Client: How does the starting minibinder sit on its target, a ribokinase from Pseudomonadota?

Target: MPANVRAHVIGNVAVDETISVSTMPEAGASILGREETRDLGGKGANQAVVMARTGLPTTLVAAVGEDFRAQTIRDQLAPEPVEAKLIALAGRSSDFSIIFTTPDGENAIVTTTDSAGSLTPEEAIAALDTAAAGDLMVLQGNLSQATTLGLLQEARRRGLVTAFNPSPLRPYFDAFWPLINIAFLNRGEAKSLTGSSDTAATEKLLQSGVRHVVLTLGSDGALLASRAAAIATIPAVATKAIDTTGAGDTFMAVALASAAVRGVELDTRAIGHAASASALTVSRRGTRSAFPTSSELKAILAH

Starting design: SLEVQFEFNGFDDDDDDDEDAKARREAFEKLEDFVESVLEENDGDISQDALREAILEWARENMGSYYERRR

Backbone model:
């Protein structure tokens, strides 16, 4: 693979607010309320930021509204090494997430997808002017069906390598698998999409046309499944999980970037790098504030 | 109309003995019902800012029993 491979992440951006849910008041103790922050969020933004921090040239294509959140998004992207191509949609508000977290690492996330869902295939494809054959296209489940399919078809025409995170779950993903090279999913997504949460799930996705399937298993690590190869199991990096928000985004971004910077197909070394990076993210609070730094990622990828 | 996605992560059925964890899970399930009712009441015609404030206000009123907070 050429050393100048670029990543094009097309997905959502949001302004995240994280709220801690702790112990019951009946215990007679009080805990200060969790820190309220306005962080850059959205699966598209998360994956792009982490990917760019590895040193891989990365473009983020995302819709924003005409509101103060759009400026917050621009301000928080400005110091990141990502090339942001934000498409302002007339008459719309920018998306937000509210993230409820517990001391046990549980979370509940409420995300709006008004701007992300309104990005058209034409607008998204027009933003790919720098995409060249062999580049990565990285997608998640927050764009509309039409835009996602249009992007996947365009990637096929240009010879791009497609990576897909089927989150959130949508009923129409079956038509996408023949156009996807690399899929990243967790147990719950695997169970919902295939009826299985183990190696059988990876087998079904490979049969559907996917070349590499990465199944994350939380503290049990991850599986890497590829055609004509034995399934590899990669152990988790032991850490004390504080906030699992963004762990999957970190994992996917680092696995893809590791393989791309080394000019190889996705391999167990890439998954090991992703596991190390994800362990850092889960040991920290927040979304972007929890992601590994550029220097941390350079150290991880050198290993 | 305004579209909203929900994700619930890290909940384990083996933690059924933990009354706090069960209460939090139930509150999160009711959050989805609340958001859907707000969207229905407004026929999807609610600003993102108004929806955000409604969610935060609901959480303060309905999830406060899951915080050790000063009031």
């Amino acid at each position: 693979m050429p050393a100048n491979v670029r990543a094009h992440v097309i997905g959502n951006v949001a302004v995240d607010e994280t709220i801690s849910v702790s112990t019951m008041p009946e215990a007679g103790a009080s805990i200060l309320g969790r820190e309220e922050t306005r962080d850059l969020g959205g699966k598209g933004a998360n994956q792009a930021v982490v990917m760019a921090r590895t040193g891989l040239p990365t473009t983020l294509v995302a819709a924003v509204g005409e509101d103060f959140r759009a400026q917050t998004i621009r301000d928080q992207l400005a110091p990141e090494p990502v090339e942001a191509k934000l498409i302002a949609l007339a008459g719309r508000s920018s998306d937000f997430s509210i993230i409820f977290t517990t001391p046990d690492g549980e979370n509940a996330i409420v995300t709006t997808t008004d701007s992300a869902g309104s990005l058209t295939p034409e607008e998204a494809i027009a933003a790919l002017d720098t995409a060249a054959a062999g580049d990565l296209m990285v997608l998640q489940g927050n764009l509309s069906q039409a835009t996602t399919l249009g992007l996947l078809q365009e990637a096929r025409r240009r010879g791009l390598v497609t990576a897909f995170n089927p989150s959130p779950l949508r009923p129409y993903f079956d038509a996408f698998w023949p156009l996807i090279n690399i899929a990243f999913l967790n147990r719950g997504e695997a169970k919902s999409l295939t009826g299985s949460s183990d190696t059988a799930a990876t087998e079904k996705l490979l049969q559907s046309g996917v070349r590499h399937v990465v199944l994350t298993l939380g503290s049990d690590g991850a599986l890497l499944a590829s055609r004509a190869a034995a399934i590899a199991t990669i152990p988790a990096v032991a850490t004390k999980a504080i906030d699992t928000t963004g762990a999957g985004d970190t994992f996917m971004a680092v696995a893809l970037a590791s393989a791309a910077v080394r000019g190889v197909e996705l391999d167990t070394r890439a998954i090991g790098h992703a596991a190390s990076a994800s362990a850092l993210t889960v040991s920290r609070r927040g979304t972007r504030s929890a992601f590994p730094t550029s220097s941390e990622l350079k150290a991880i990828l050198a290993h | 109309s305004l579209e909203v996605q929900f994700e619930f992560n890290g909940f384990d059925d083996d933690d059924d003995d933990d009354e706090d964890a069960k209460a939090r899970r139930e509150a999160f399930e009711k959050l989805e019902d609340f958001v859907e009712s707000v969207l229905e009441e407004n026929d999807g015609d609610i600003s993102q800012d108004a929806l955000r404030e409604a969610i935060l206000e609901w959480a303060r009123e309905n999830m406060g029993s899951y915080y050790e907070r000063r009031r």

Consultant: Its strand pairs with the target's backbone from Asn107 to Thr113, while two helices cover target Phe96, Ile98 and Phe100. The structures and binding effects, however believable, are computed rather than measured.

Client: Take arginine 24 to proline, glutamine 48 to isoleucine and serine 65 to aspartate. Arg24 salt-bridges target Asp104 and Glu106, Gln48 hydrogen-bonds to target Ser93, Ser94 and Thr112, and Ser65 has no steady partner.

Consultant: Predicted binding is about unchanged, so we keep the start. The pose shifts and those polar bonds vanish, but Pro24 and Ile48 still pack against the target, which may compensate.

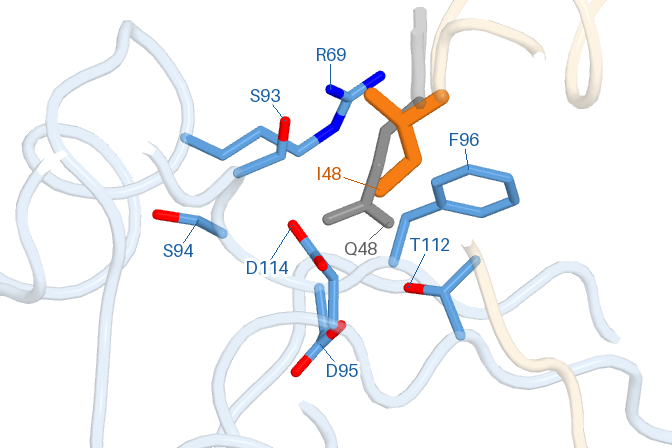
Glutamine 48 to isoleucine near target Ser93, Phe96 and Thr112, with the old side chain gray, the new orange and the target blue. These views use one predicted model apiece and draw its polar contacts as dashes; the text counts only contacts that most of the models share.

Client: What about phenylalanine 6 to alanine, phenylalanine 8 to tryptophan and arginine 69 to leucine? The rings rest on target Val110 and Ala108 respectively, and binder Arg69 is free.

Consultant: This candidate is predicted to diminish binding sharply. Ala6 hardly reaches Val110, and Trp8 lies against target Glu106 instead of Ala108. Poorer nonpolar cover of the target's strand is a likely cause.

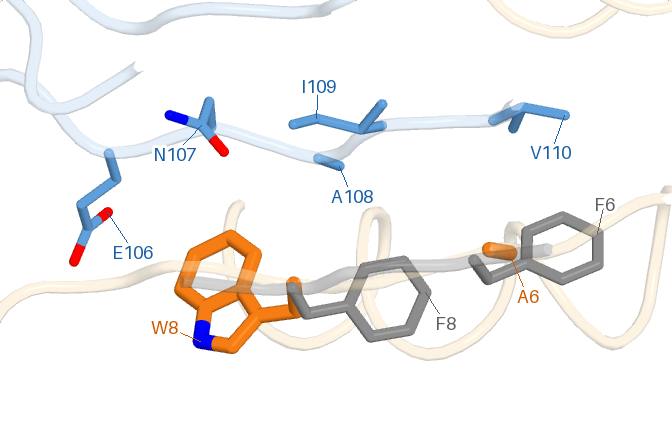
Phenylalanine 6 to alanine and phenylalanine 8 to tryptophan, along target Glu106 to Val110.

Client: And glutamate 7 to serine with leucine 31 to alanine? Glu7 salt-bridges target Lys43 and lies against Ile109, while Leu31 touches target Phe100 and Val110.

Consultant: They are predicted to diminish binding greatly. Ser7 keeps only the backbone bond to Ile109, Ala31 loses its contacts, and the pose moves. Both side chains may be too short for their sites.

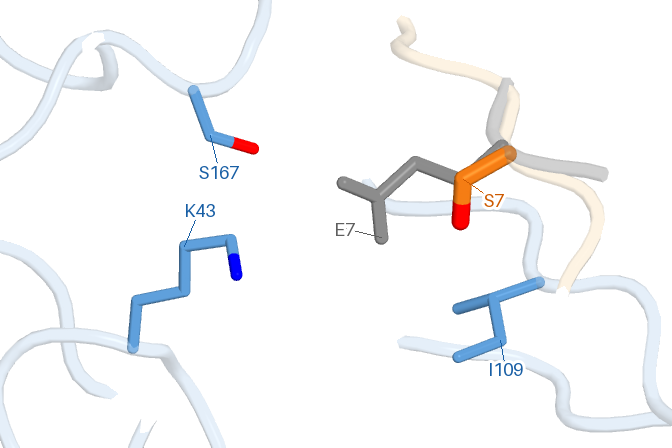
Glutamate 7 to serine beside target Lys43 and Ile109.

Client: How about glutamate 32 to phenylalanine and serine 65 to alanine? Neither old residue has a steady target contact.

Consultant: The pair is predicted to boost binding and becomes the working design. Phe32 settles on target Ala108 and Val110, while Ala65 just grazes target Val21. Burying that nonpolar patch probably helps, although binder Phe8 and Leu31 give up their contacts there.

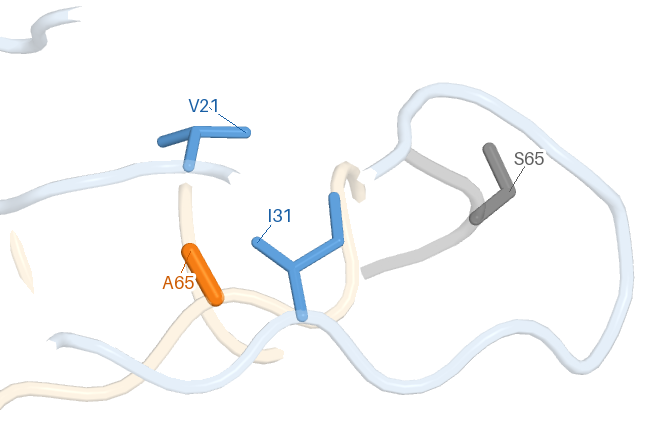
Serine 65 to alanine near target Val21 and Ile31, with the old binder laid onto the new pose.

Client: From there, consider phenylalanine 6 to methionine and tyrosine 66 to aspartate. Phe6 rests on target Val110, and Tyr66 skims target Ile19, Ser30 and Ile31.

Consultant: These are predicted to boost binding, so both join the working design. Met6 stays on Val110, Asp66 brushes target Ile31 and Arg34, and binder Asn9 adds a hydrogen bond to target Asn107. Flexible methionine may let the strand seat better, but the contacts offer no clear explanation.

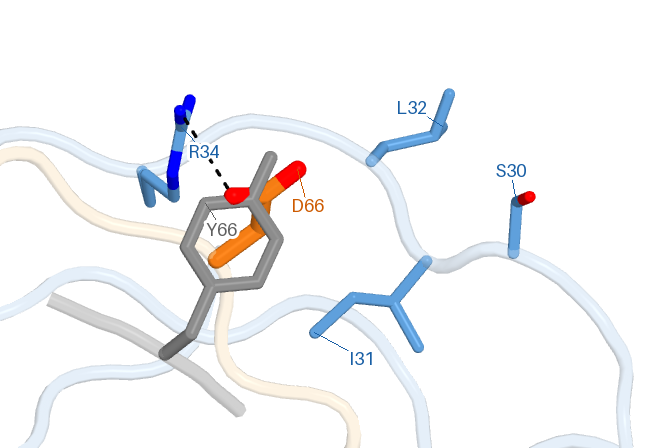
Tyrosine 66 to aspartate near target Ile31 and Arg34.

Client: What of phenylalanine 8 to histidine, phenylalanine 32 to tyrosine and arginine 70 to tyrosine? Both phenylalanines now touch target Ala108, Phe32 also covers Val110, and Arg70 salt-bridges target Glu35.

Consultant: The candidate is predicted to diminish binding substantially. His8 makes only glancing contact, Tyr32 keeps Ala108 but loses Val110, and the bridge goes. More polar rings may suit this greasy patch poorly.

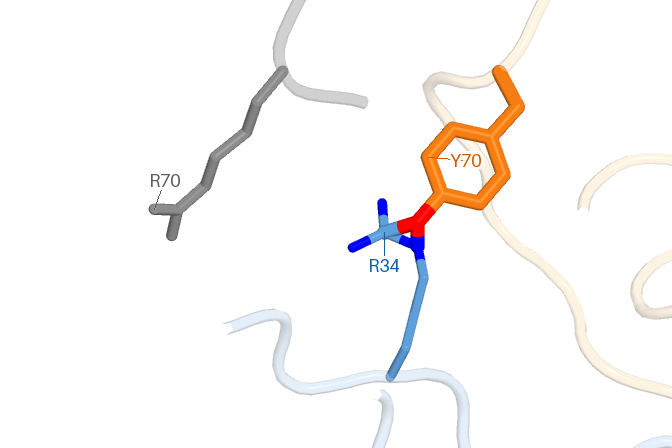
Arginine 70 to tyrosine near target Arg34, with the old binder laid onto the new pose.

Client: Suppose we take glutamate 7 to asparagine and asparagine 9 to glutamine. They pair with target Ile109 and Asn107 respectively, using side chains as well as backbone.

Consultant: Predicted binding holds about level, and the working design stays. Both keep their backbone pairing, while Gln9 packs against Ile109 and hydrogen-bonds to target Thr245, perhaps replacing the lost side-chain contacts.

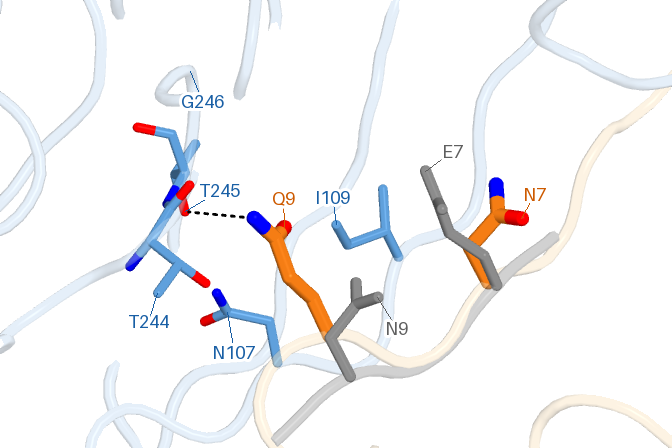
Glutamate 7 to asparagine and asparagine 9 to glutamine, by target Asn107, Ile109 and Thr245.

Client: And methionine 6 to lysine, phenylalanine 28 to tryptophan and arginine 70 to methionine? Met6 touches target Val110, Phe28 spans target Phe100, Thr102, Asn107 and Ala108, and Arg70 bridges to target Glu35.

Consultant: Together they are predicted to diminish binding. Lys6 scarcely meets Val110, Trp28 trades Thr102 and Asn107 for target Val21, and Met70 has no partner. Putting a charge beside nonpolar Val110 could be part of the cost.

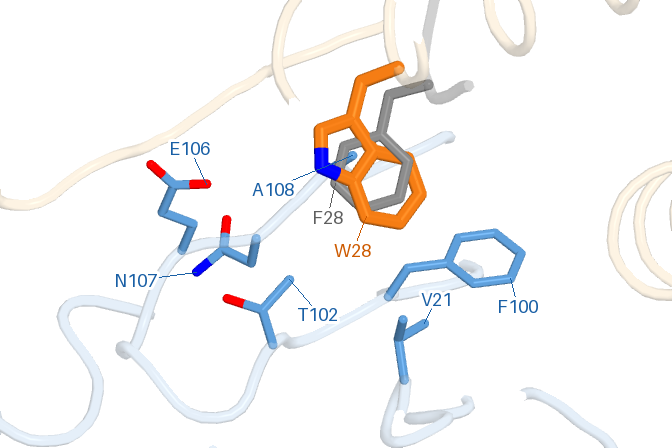
Phenylalanine 28 to tryptophan among target Val21, Phe100, Thr102 and Ala108.

Client: What happens with phenylalanine 8 to tyrosine and phenylalanine 32 to glutamate? Both rings sit on target Ala108, with Phe32 reaching Val110 too.

Consultant: They are predicted to diminish binding by a wide margin. Tyr8 hydrogen-bonds to target Glu106, and Glu32 makes no lasting contact. A polar bond seems a poor exchange for both rings' packing.

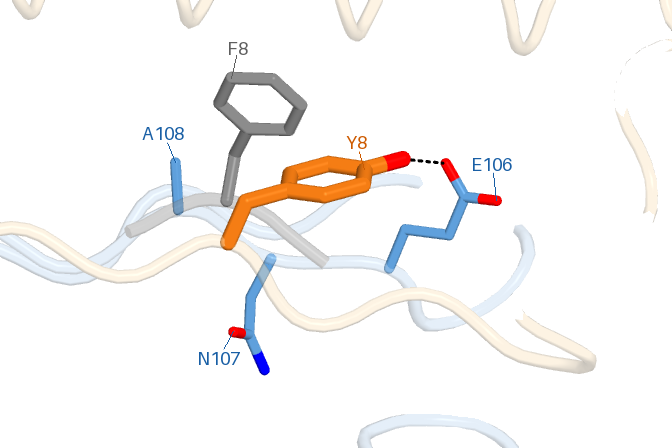
Phenylalanine 8 to tyrosine beside target Glu106, Asn107 and Ala108.

Client: Now glutamate 7 to asparagine with phenylalanine 11 to tyrosine? Glu7 pairs with target Ile109, and Phe11 leans on target Glu106.

Consultant: This is predicted to diminish binding steeply. Asn7 pairs with target Asn107 instead, suggesting a slipped strand, and Tyr11 is left with faint contacts. Asn7 keeps its usual partner when combined with Gln9, so asparagine alone need not cause the slip.

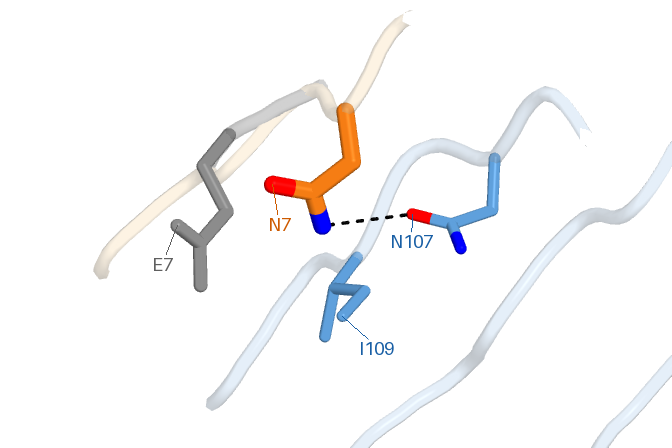
Glutamate 7 to asparagine by target Asn107 and Ile109, with the old binder laid onto the new pose.

Client: How do alanine 59 to glutamate and glycine 64 to alanine fare? Ala59 sits on target Phe100, and Gly64 lightly touches target Ile31.

Consultant: They are predicted to diminish binding heavily, even though Glu59 keeps Phe100 and gains a salt bridge to target Arg34. Ala64 loses contact. A charge against the ring may be costly, or the loop may need glycine's flexibility.

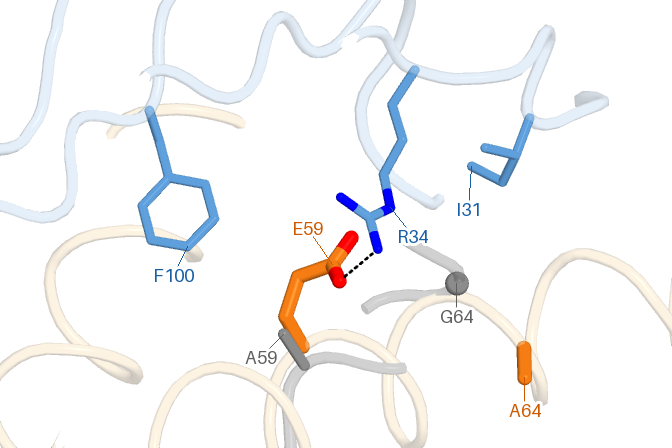
Alanine 59 to glutamate and glycine 64 to alanine, near target Ile31, Arg34 and Phe100.

Client: And phenylalanine 32 to methionine with arginine 52 to glutamine? Phe32 covers target Ala108 and Val110. Arg52 bridges to target Glu17 and Glu36 and lies on Phe96 and Ile98, close to the target's positive Arg38 and Arg69.

Consultant: The pair is predicted to diminish binding. Met32 lifts off the patch, while Gln52 keeps its packing and swaps the bridges for a hydrogen bond to target Arg69. Easing charge repulsion apparently fails to repay those losses.

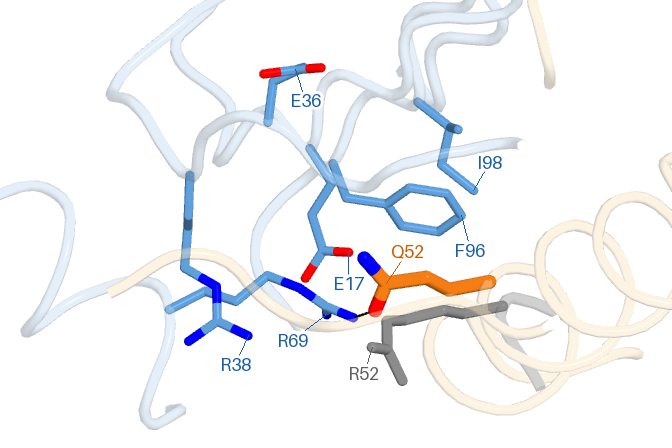
Arginine 52 to glutamine amid target Glu17, Glu36, Arg69 and Phe96.

Client: What about phenylalanine 28 to glutamate and arginine 52 to isoleucine? Phe28 lies across target Phe100 and Ala108, and Arg52 pairs with target Glu17 and Glu36.

Consultant: These are predicted to diminish binding severely. No reliable pose emerges, so new contacts are unknown. Plausibly, a charge on the nonpolar face and the loss of the bridges unsettle both helices.

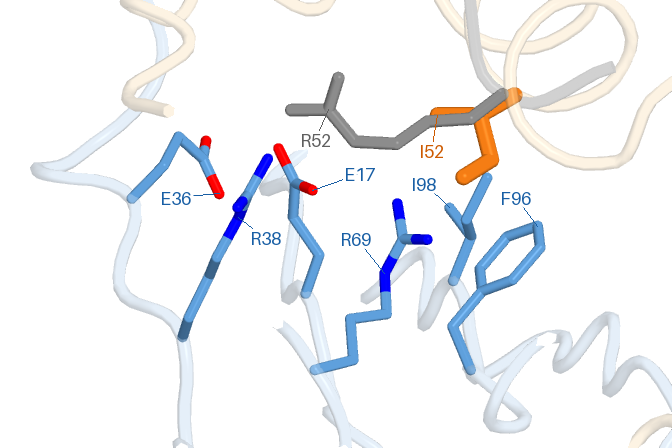
Arginine 52 to isoleucine, with target Glu17, Glu36, Phe96 and Ile98.

Client: Consider arginine 24 to histidine, alanine 27 to tryptophan and arginine 70 to lysine. Arg24 touches target Thr102 and bridges to Asp104 and Glu106, Ala27 has no steady partner, and Arg70 bridges to target Glu35.

Consultant: The candidate is predicted to boost binding and becomes the working design. Trp27 spreads over target Val21, Ile31 and Phe100. His24 packs on target Ser22 and Thr102 and hydrogen-bonds to the Thr23 backbone, while Lys70 is free. The added packing probably outweighs the lost bridges, though no edit is isolated.

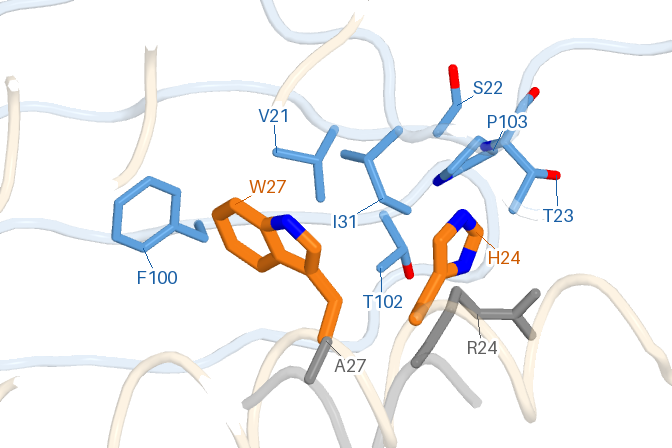
Arginine 24 to histidine and alanine 27 to tryptophan, against target Val21, Thr23, Ile31 and Phe100.

Client: Which design is best overall?

Consultant: That one, carrying Met6, His24, Trp27, Phe32, Ala65, Asp66 and Lys70. Its modelled interface is confident, and it is predicted to bind far better than the start.

Final design: SLEVQMEFNGFDDDDDDDEDAKAHREWFEKLFDFVESVLEENDGDISQDALREAILEWARENMGADYERKR

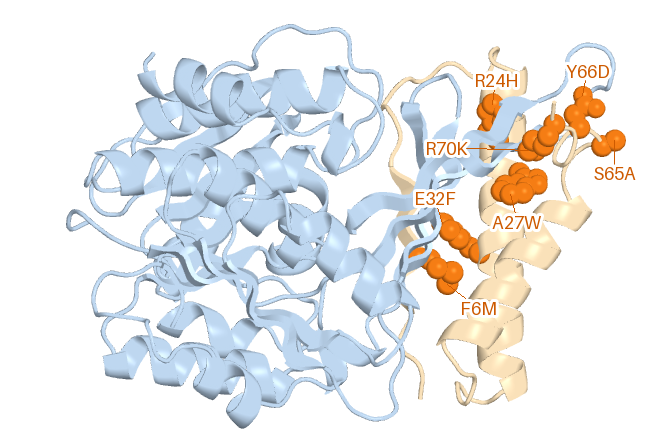
The final complex, target pale blue and binder pale orange, with side chains that differ from the start as orange spheres.

Client: So what does this target want?

Consultant: The predictions favor a strand whose positions 3, 5, 7 and 9 pair in register with target Thr113, Thr111, Ile109 and Asn107, with methionine at 6 and phenylalanine at 8 and 11. They favor large nonpolar groups, binder Trp27, Phe28, Leu31 and Phe32, over target Val21, Ile31, Phe100 and Ala108. On the other helix they favor Arg52 reaching target Glu17, and a small Ala59 against Phe100.

Because edits come in groups, individual credit is uncertain. Still, the predictions argue against shrinking binder positions 6 or 31, placing charges at 6, 28, 32 or 59, or putting more polar rings at 8, 11 or 32. The salt bridges from binder positions 24 and 70 appear expendable, while covering the target's nonpolar face seems to matter more.